# A nanobody against a DUF503 protein

Our target is a DUF503 domain-containing protein from Syntrophomonadaceae: MYVVYGKITLFLPYCSSLKEKRKIVLSIVDRVRKRFNVSIAEVDDHELWQRCSLGFAAVTAKHAEIESIIEAVYSSMDRHINQLQILSFHYDITRPSDK

Our starting nanobody is: QVQLVETGGGLVQAGGSLRLSCAASGNSSPFNRMGWYRQAPGKQRELVAAINKYGSAGYADSVQGRFTISRDNAKNAVYLQMNSLTPEDTAVYFCNAFRVRYGGSNNDQNYWGQGTQVTVSS

A model of the two together, with the target as the first chain:
């Protein structure tokens, strides 16, 4: 069993309200959740119009699926390619029990 | 080490065209996203265009229909065709590239070129 987890930091240069930010964030979050069993949420910068910090985690039995999960999370932001800049996107992998 | 090298900037008359090129030096995998930003004197840097590794592109409203971004993944290169240029397009244009990282530090994800001057005379 593998746990993949990460954090993404976004800059939204044209966003002028929390309502506008929320629309972009929900579009990303909803698209990720439809493709894979991924927990994803805004984890910081809630009061900022032009910043968004997303945390995500997923469980998989197959190491080979990890790249597909990361690609799904990343590609959800491509729908907004002209509205955001990705400042950071790091992920890591852990094995909770290894005998 | 990854370095981004821009070429193709210069002086052009209004209504003219320029083509910017940017290539990554060194051996690296294709970037998740490449793009062009610009900064005019006294203004904030702004997105011009970005393109993912599958060729899907997005543009700032001010350049939509006039500029075209493309990329060559085998060369780790990105291009910006700029048509119907106006004096308001005068700026330093920066190449940008981004990749997702397993673990590690933020310093190895987001790369910027030195910039190339584009000047559009009236």
């Amino acid at each position: 069993m593998y746990v993949v987890y990460g954090k993404i930091t976004l800059f939204l240069p044209y966003c002028s309200s929390l309502k506008e930010k929320r629309k972009i964030v929900l579009s990303i979050v909803d698209r990720v959740r439809k493709r894979f069993n991924v927990s994803i949420a805004e984890v910081d910068d809630h009061e900022l119009w032009q910043r968004c910090s997303l945390g995500f985690a997923a469980v998989t039995a197959k190491h080979a699926e990890i790249e597909s999960i990361i690609e799904a999370v990343y590609s959800s932001m491509d729908r907004h390619i002209n509205q955001l800049q990705i400042l950071s996107f790091h992920y890591d992998i852990t094995r909770p029990s290894d005998k | 080490q990854v370095q981004l090298v821009e070429t193709g900037g210069g002086l052009v008359q209004a209504g003219g065209s320029l083509r910017l090129s940017c290539a990554a030096s060194g051996n690296s995998s294709p970037f998740n996203r490449m793009g062009w930003y610009r900064q005019a004197p006294g203004k904030q840097r702004e997105l011009v265009a970005a393109i993912n590794k599958y060729g899907s592109a997005g543009y700032a409203d001010s350049v939509q229909g006039r500029f075209t971004i493309s990329r060559d993944n085998a060369k780790n290169a990105v291009y910006l065709q700029m048509n119907s240029l106006t004096p308001e397009d005068t700026a330093v244009y920066f190449c940008n590239a981004f990749r997702v990282r397993y673990g590690g530090s933020n310093n190895d994800q987001n790369y910027w070129g030195q910039g190339t001057q584009v000047t559009v005379s009236s």

The site combines a target helix bearing Ile70, Glu71, Tyr74 and Asp78, a loop around Ile81, and strand residues from Gln85 to Ile93. The binder's CDR1 and CDR2 face the helix and loop, while CDR3 pairs with the strand. I number each chain sequentially, without an antibody scheme.

Every structure and effect on binding here is a computed, presumably reasonable guess, not a measurement. Each mutant is compared with the parent sequence, the best design so far, and edits are always in the binder.

## The strand and the neighboring loop

Applied to the parent sequence, Val100Pro + Gln109Asn is predicted to be binding-neutral. Proline keeps valine's aromatic partners, target Tyr74, Phe89 and Tyr91, and adds Ile70. The shorter Asn109 still hydrogen-bonds to target Phe89 and His90. Much of the interface survives, and the parent sequence stays.

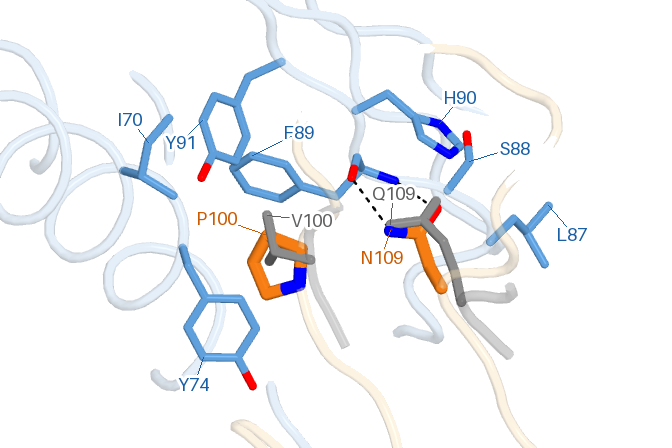
Val100Pro + Gln109Asn, old side chains gray and new ones orange, with target residues including Tyr74, Phe89 and His90 in blue. In every panel, a dashed line is a polar contact in that particular model; some don't hold up in repeat predictions, and the text doesn't count them.

The way I read the prediction, Phe98Tyr + Gly104Leu is a loss for binding. Tyr98 gives up packing against target Ser88 and Phe89, Leu104 finds no lasting partner, and binder Arg101 loses its backbone pairing with target Phe89. Perhaps the added hydroxyl suits this hydrophobic patch poorly, though neither edit is tested alone.

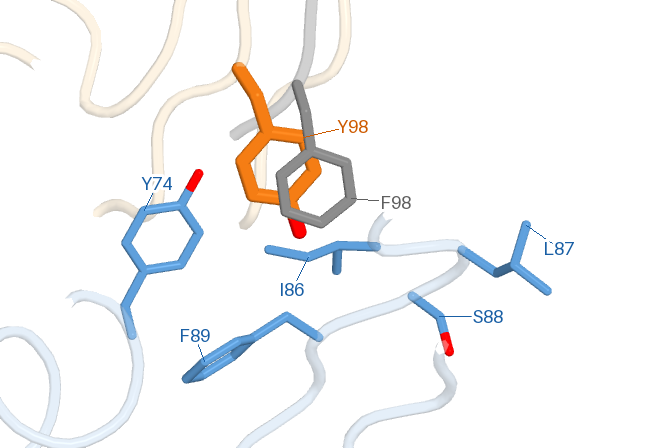
Phe98Tyr with target Tyr74, Ile86 and Phe89.

Predicted binding with Ala50Phe + Asn110Val worsens sharply. Ala50 rests against target Ile81, while Asn110 only grazes the strand. The mutant cannot be placed reliably on the target, so crowding by the large ring is only a guess.

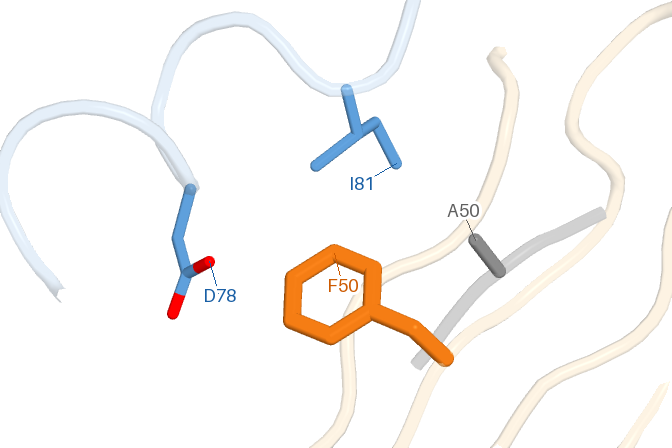
Ala50Phe with target Asp78 and Ile81.

Ala50Asp + Ala57Phe + Tyr59Ile disfavors binding in the model. Positions 57 and 59 remain peripheral, and Asp50 puts a charge against the target's hydrophobic Ile81, plausibly at a cost. Binder Arg33 gains a salt bridge to target Asp78 but loses its hydrogen bond to the Ile81 backbone.

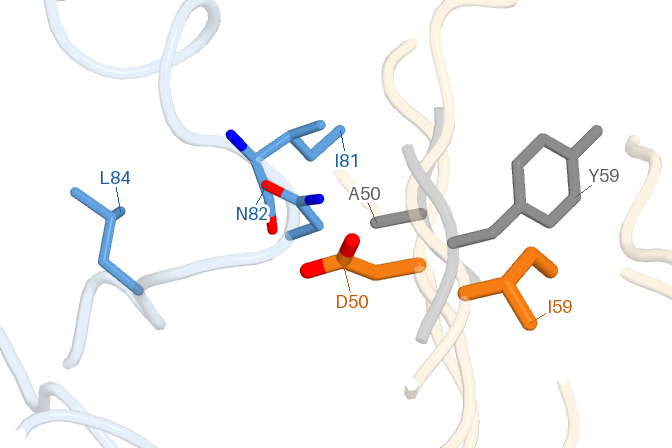
Ala50Asp + Tyr59Ile with target Ile81, Asn82 and Leu84.

## The helix face and the strand's rim

As I see it, Asn52His + Ser105Phe is a predicted loss for binding. His52 hydrogen-bonds to target Glu71 in place of Asp78, and Phe105 settles against target His90. Meanwhile binder Asn32 and Tyr54 lose their hydrogen bonds to the helix, suggesting that the larger histidine disturbs its neighbors.

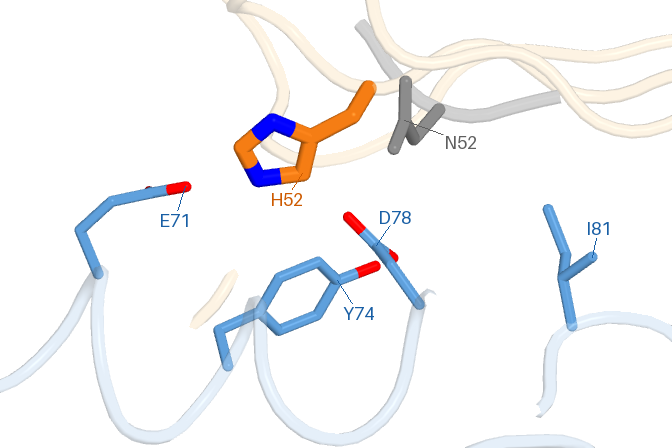
Asn52His with target Glu71, Tyr74 and Asp78.

Modelled binding with Tyr102Trp + Asn110Tyr worsens. Tryptophan retains tyrosine's contacts with target Tyr91, Asp92 and Ile93, and Tyr110 adds hydrogen bonds to the target backbone at Ile86 and Leu87. Target His90 trades a bond with binder Gln109 for one with Gly104. These contacts don't explain the decline.

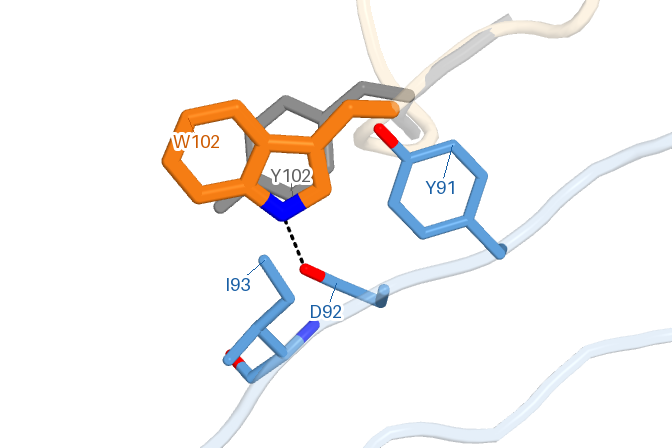
Tyr102Trp with target Tyr91, Asp92 and Ile93.

Applied to the parent sequence, Ser56Asn + Gly104Arg is computed to be binding-neutral and is not kept. Before and after, position 56 just brushes target Ile81, and 104 target His90. Such fringe positions can probably leave polar side chains in water.

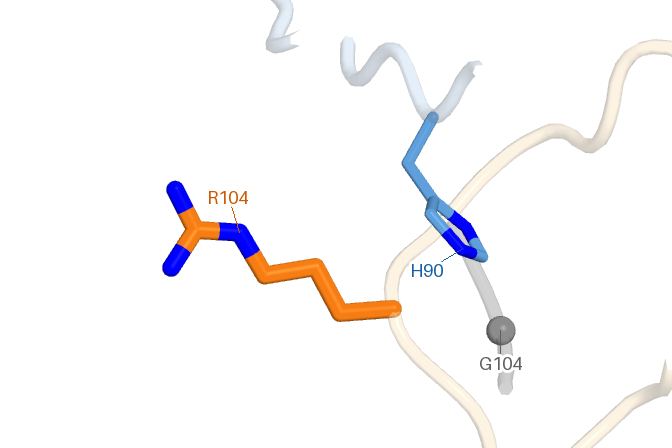
Gly104Arg with target His90.

## The groove between helix and strand

I read Asn52Leu + Val100Leu as a loss for predicted binding. Leu52 cannot supply asparagine's hydrogen bond to target Asp78, and Leu100 keeps its strand contacts but lets go of target Tyr74. Binder Arg33 also loses its bonds to the target loop's backbone. The new packing around position 52 apparently fails to compensate.

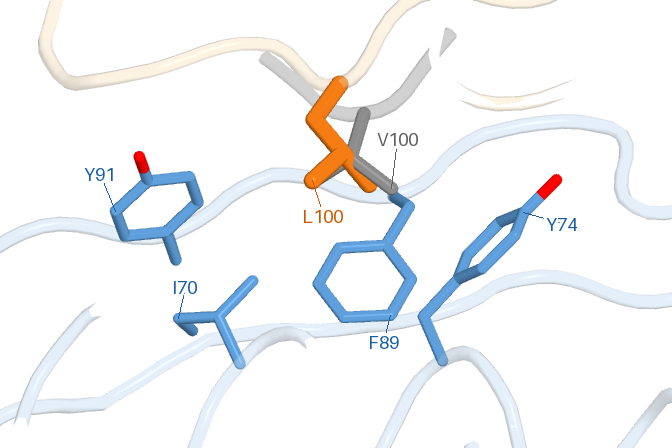
Val100Leu with target Ile70, Tyr74, Phe89 and Tyr91.

Predicted binding with Val100Ile + Gln109Asn improves greatly, and this mutant becomes the parent sequence. Ile100 reaches target Ile70 while keeping Tyr74, Phe89 and Tyr91. Asn109 preserves glutamine's contacts, and binder Asn110 gains a hydrogen bond to the target's Leu87 backbone.

Our earlier proline mutant also carries Asn109, so isoleucine accounts for the difference between the two. But proline touches target Ile70 too, so I infer that fit matters: isoleucine keeps valine's strand-friendly branching and fills the groove with an extra carbon.

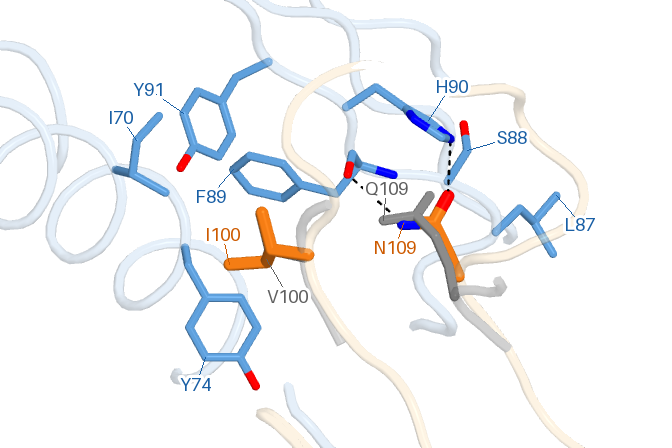
Val100Ile + Gln109Asn with target Ile70, Tyr74, Phe89 and His90.

Applied to this new parent sequence, Arg33Ile + Ile100Pro + Asn106Pro is expected to disfavor binding. Ile33 touches target Tyr74 but forfeits arginine's salt bridge to Asp78 and its bond to the Leu84 backbone. Pro100 loses target Tyr74 and Tyr91, while position 106 stays unengaged. Either set of losses could matter.

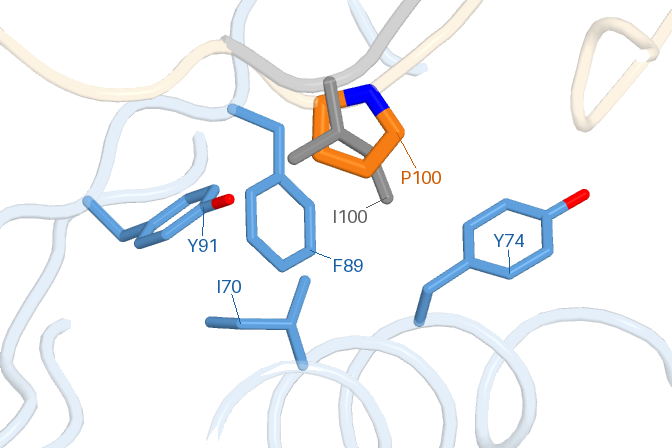
Ile100Pro with target Ile70, Tyr74, Phe89 and Tyr91.

The way I see it, Ala50Leu + Ile100Phe is a large loss for modelled binding. Both larger side chains keep their partners, and Phe100 adds target Glu71. Yet binder Arg33 and Leu47 lose contacts with the target loop, as though the added bulk props the surfaces apart.

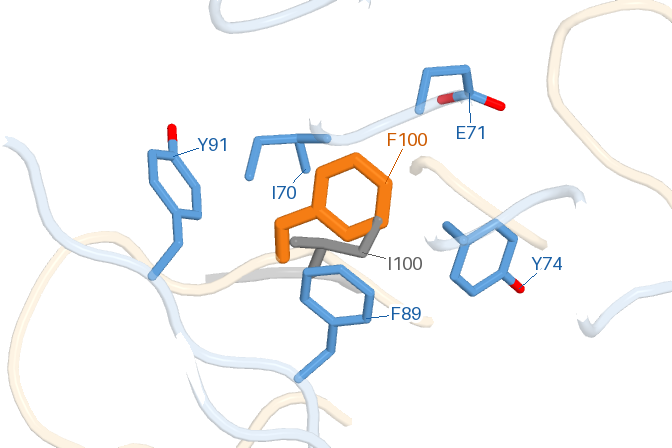
Ile100Phe with target Ile70, Glu71, Tyr74 and Phe89.

## The paired backbones and nearby charges

Computed binding with Ser56Thr + Arg101Val improves, and both edits carry forward. Thr56, like serine, only skims target Ile81. Val101 keeps the backbone pairing with target Phe89 and Tyr91 and the packing against His90. The contacts offer no explanation, although valine's preference for strands might steady the pairing.

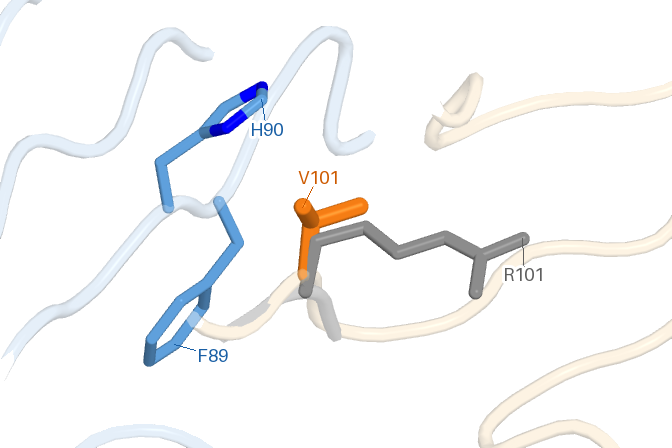
Arg101Val with target Phe89 and His90.

Arg33Ile + Arg99Gly + Gly103Ile strongly disfavors binding in the prediction. Ile103 keeps its backbone pairing and adds packing, but Ile33 again surrenders the polar links to target Asp78 and Leu84. Position 99 has no stable partner either way, though glycine could loosen CDR3. Both mutants lacking Arg33 decline, which implicates it without isolating it.

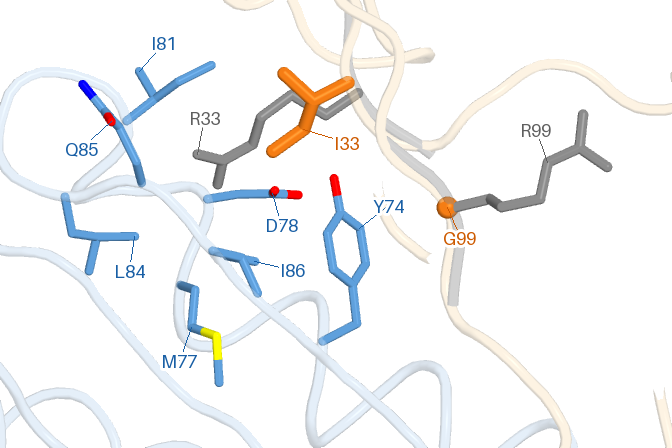
Arg33Ile + Arg99Gly with target Asp78, Ile81 and Leu84.

To my eye, Tyr102Arg + Asn107Asp is a non-event for predicted binding, so the parent sequence stands. Arg102 still lies against target Tyr91 and Ile93 and replaces packing against Asp92 with a salt bridge, seemingly an even trade. Position 107 has no consistent contact before or after.

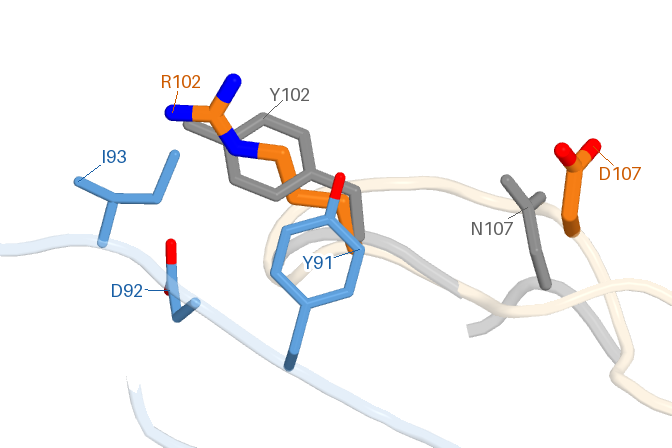
Tyr102Arg + Asn107Asp with target Tyr91, Asp92 and Ile93.

## Around target Tyr74 and along the strand

Expected binding with Asn32His + Asn52Ser + Asn109Ser improves, and all three edits join the parent sequence. His32 keeps its hold on target Tyr74 and adds packing and a hydrogen bond with Glu71, which also gains a salt bridge to binder Lys53. The serines shed some contacts but retain hydrogen bonds, Ser52 to target Asp78 and Ser109 to the target's Phe89 backbone. Closer engagement of the helix may explain the joint gain.

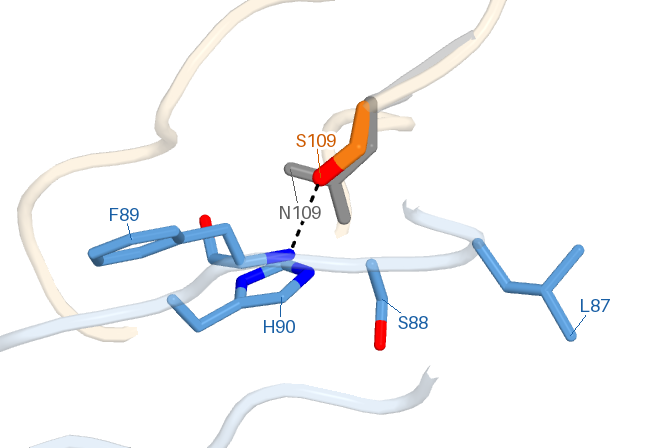
Asn109Ser with target Ser88, Phe89 and His90.

Applied to the parent sequence, Phe98Gly + Ile100Val heavily disfavors modelled binding. Valine keeps isoleucine's partners, but glycine removes the ring lying against target Tyr74, Ile86 and Phe89. Binder His32 and Ser52 also lose bonds to the helix. I suspect a cavity at 98, though the smaller valine may contribute.

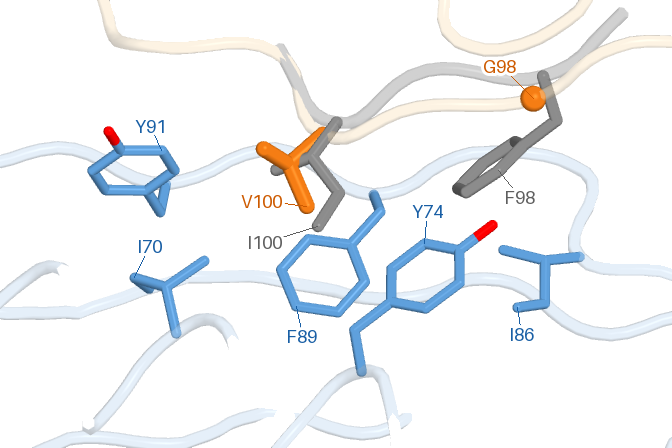
Phe98Gly + Ile100Val with target Tyr74, Ile86 and Phe89.

As I read the model, Ala57Gly + Gly104Asn is a non-event for binding and is not retained. Position 57 remains at the margin of target Ile81, and previously unengaged 104 now grazes target Asp92. Neither appears to bear much load.

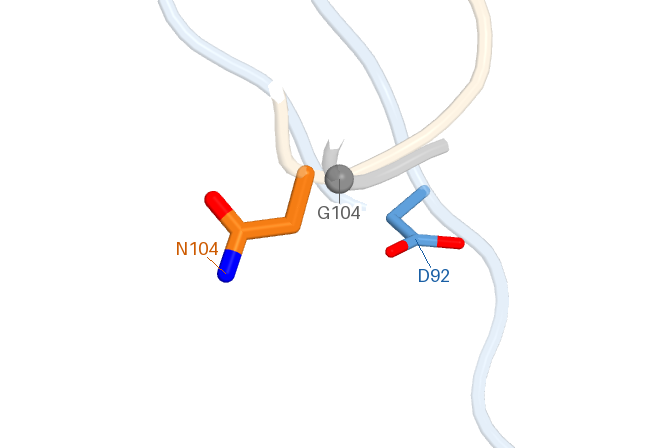
Gly104Asn with target Asp92.

## The whole interface

The best design combines Asn32His + Asn52Ser + Ser56Thr + Val100Ile + Arg101Val + Gln109Ser. It has a confidently modelled interface and is predicted to bind far better than the start.

Its sequence is: QVQLVETGGGLVQAGGSLRLSCAASGNSSPFHRMGWYRQAPGKQRELVAAISKYGTAGYADSVQGRFTISRDNAKNAVYLQMNSLTPEDTAVYFCNAFRIVYGGSNNDSNYWGQGTQVTVSS

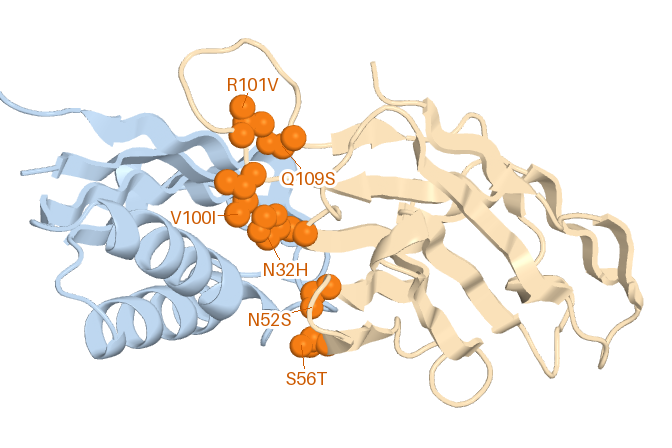
The final complex, target pale blue and binder pale orange, with side chains that differ from the start as orange spheres.

So what does this target want? The predictions favor a hydrophobic core of binder Phe98 and Ile100, bridging target Tyr74 and Phe89. Beside it, binder positions 101 and 103 pair backbone to backbone with the target strand, and valine suits 101. Tyrosine or arginine serves at 102, and a polar side chain at 109 maintains the bond to the target's Phe89 backbone.

Along the helix, they favor binder Arg33 linking target Asp78 to the loop backbone, a small hydrogen-bonding residue at 52, and binder His32, Lys53 and Tyr54 around target Glu71.

Because the edits come in groups, the warnings are inferences. The predictions argue against bulk or charge at binder position 50, larger residues at 52, replacing Arg33 or Phe98, and putting leucine, proline or phenylalanine in place of Ile100. They favor a snug core with its polar anchors intact over simply adding contacts.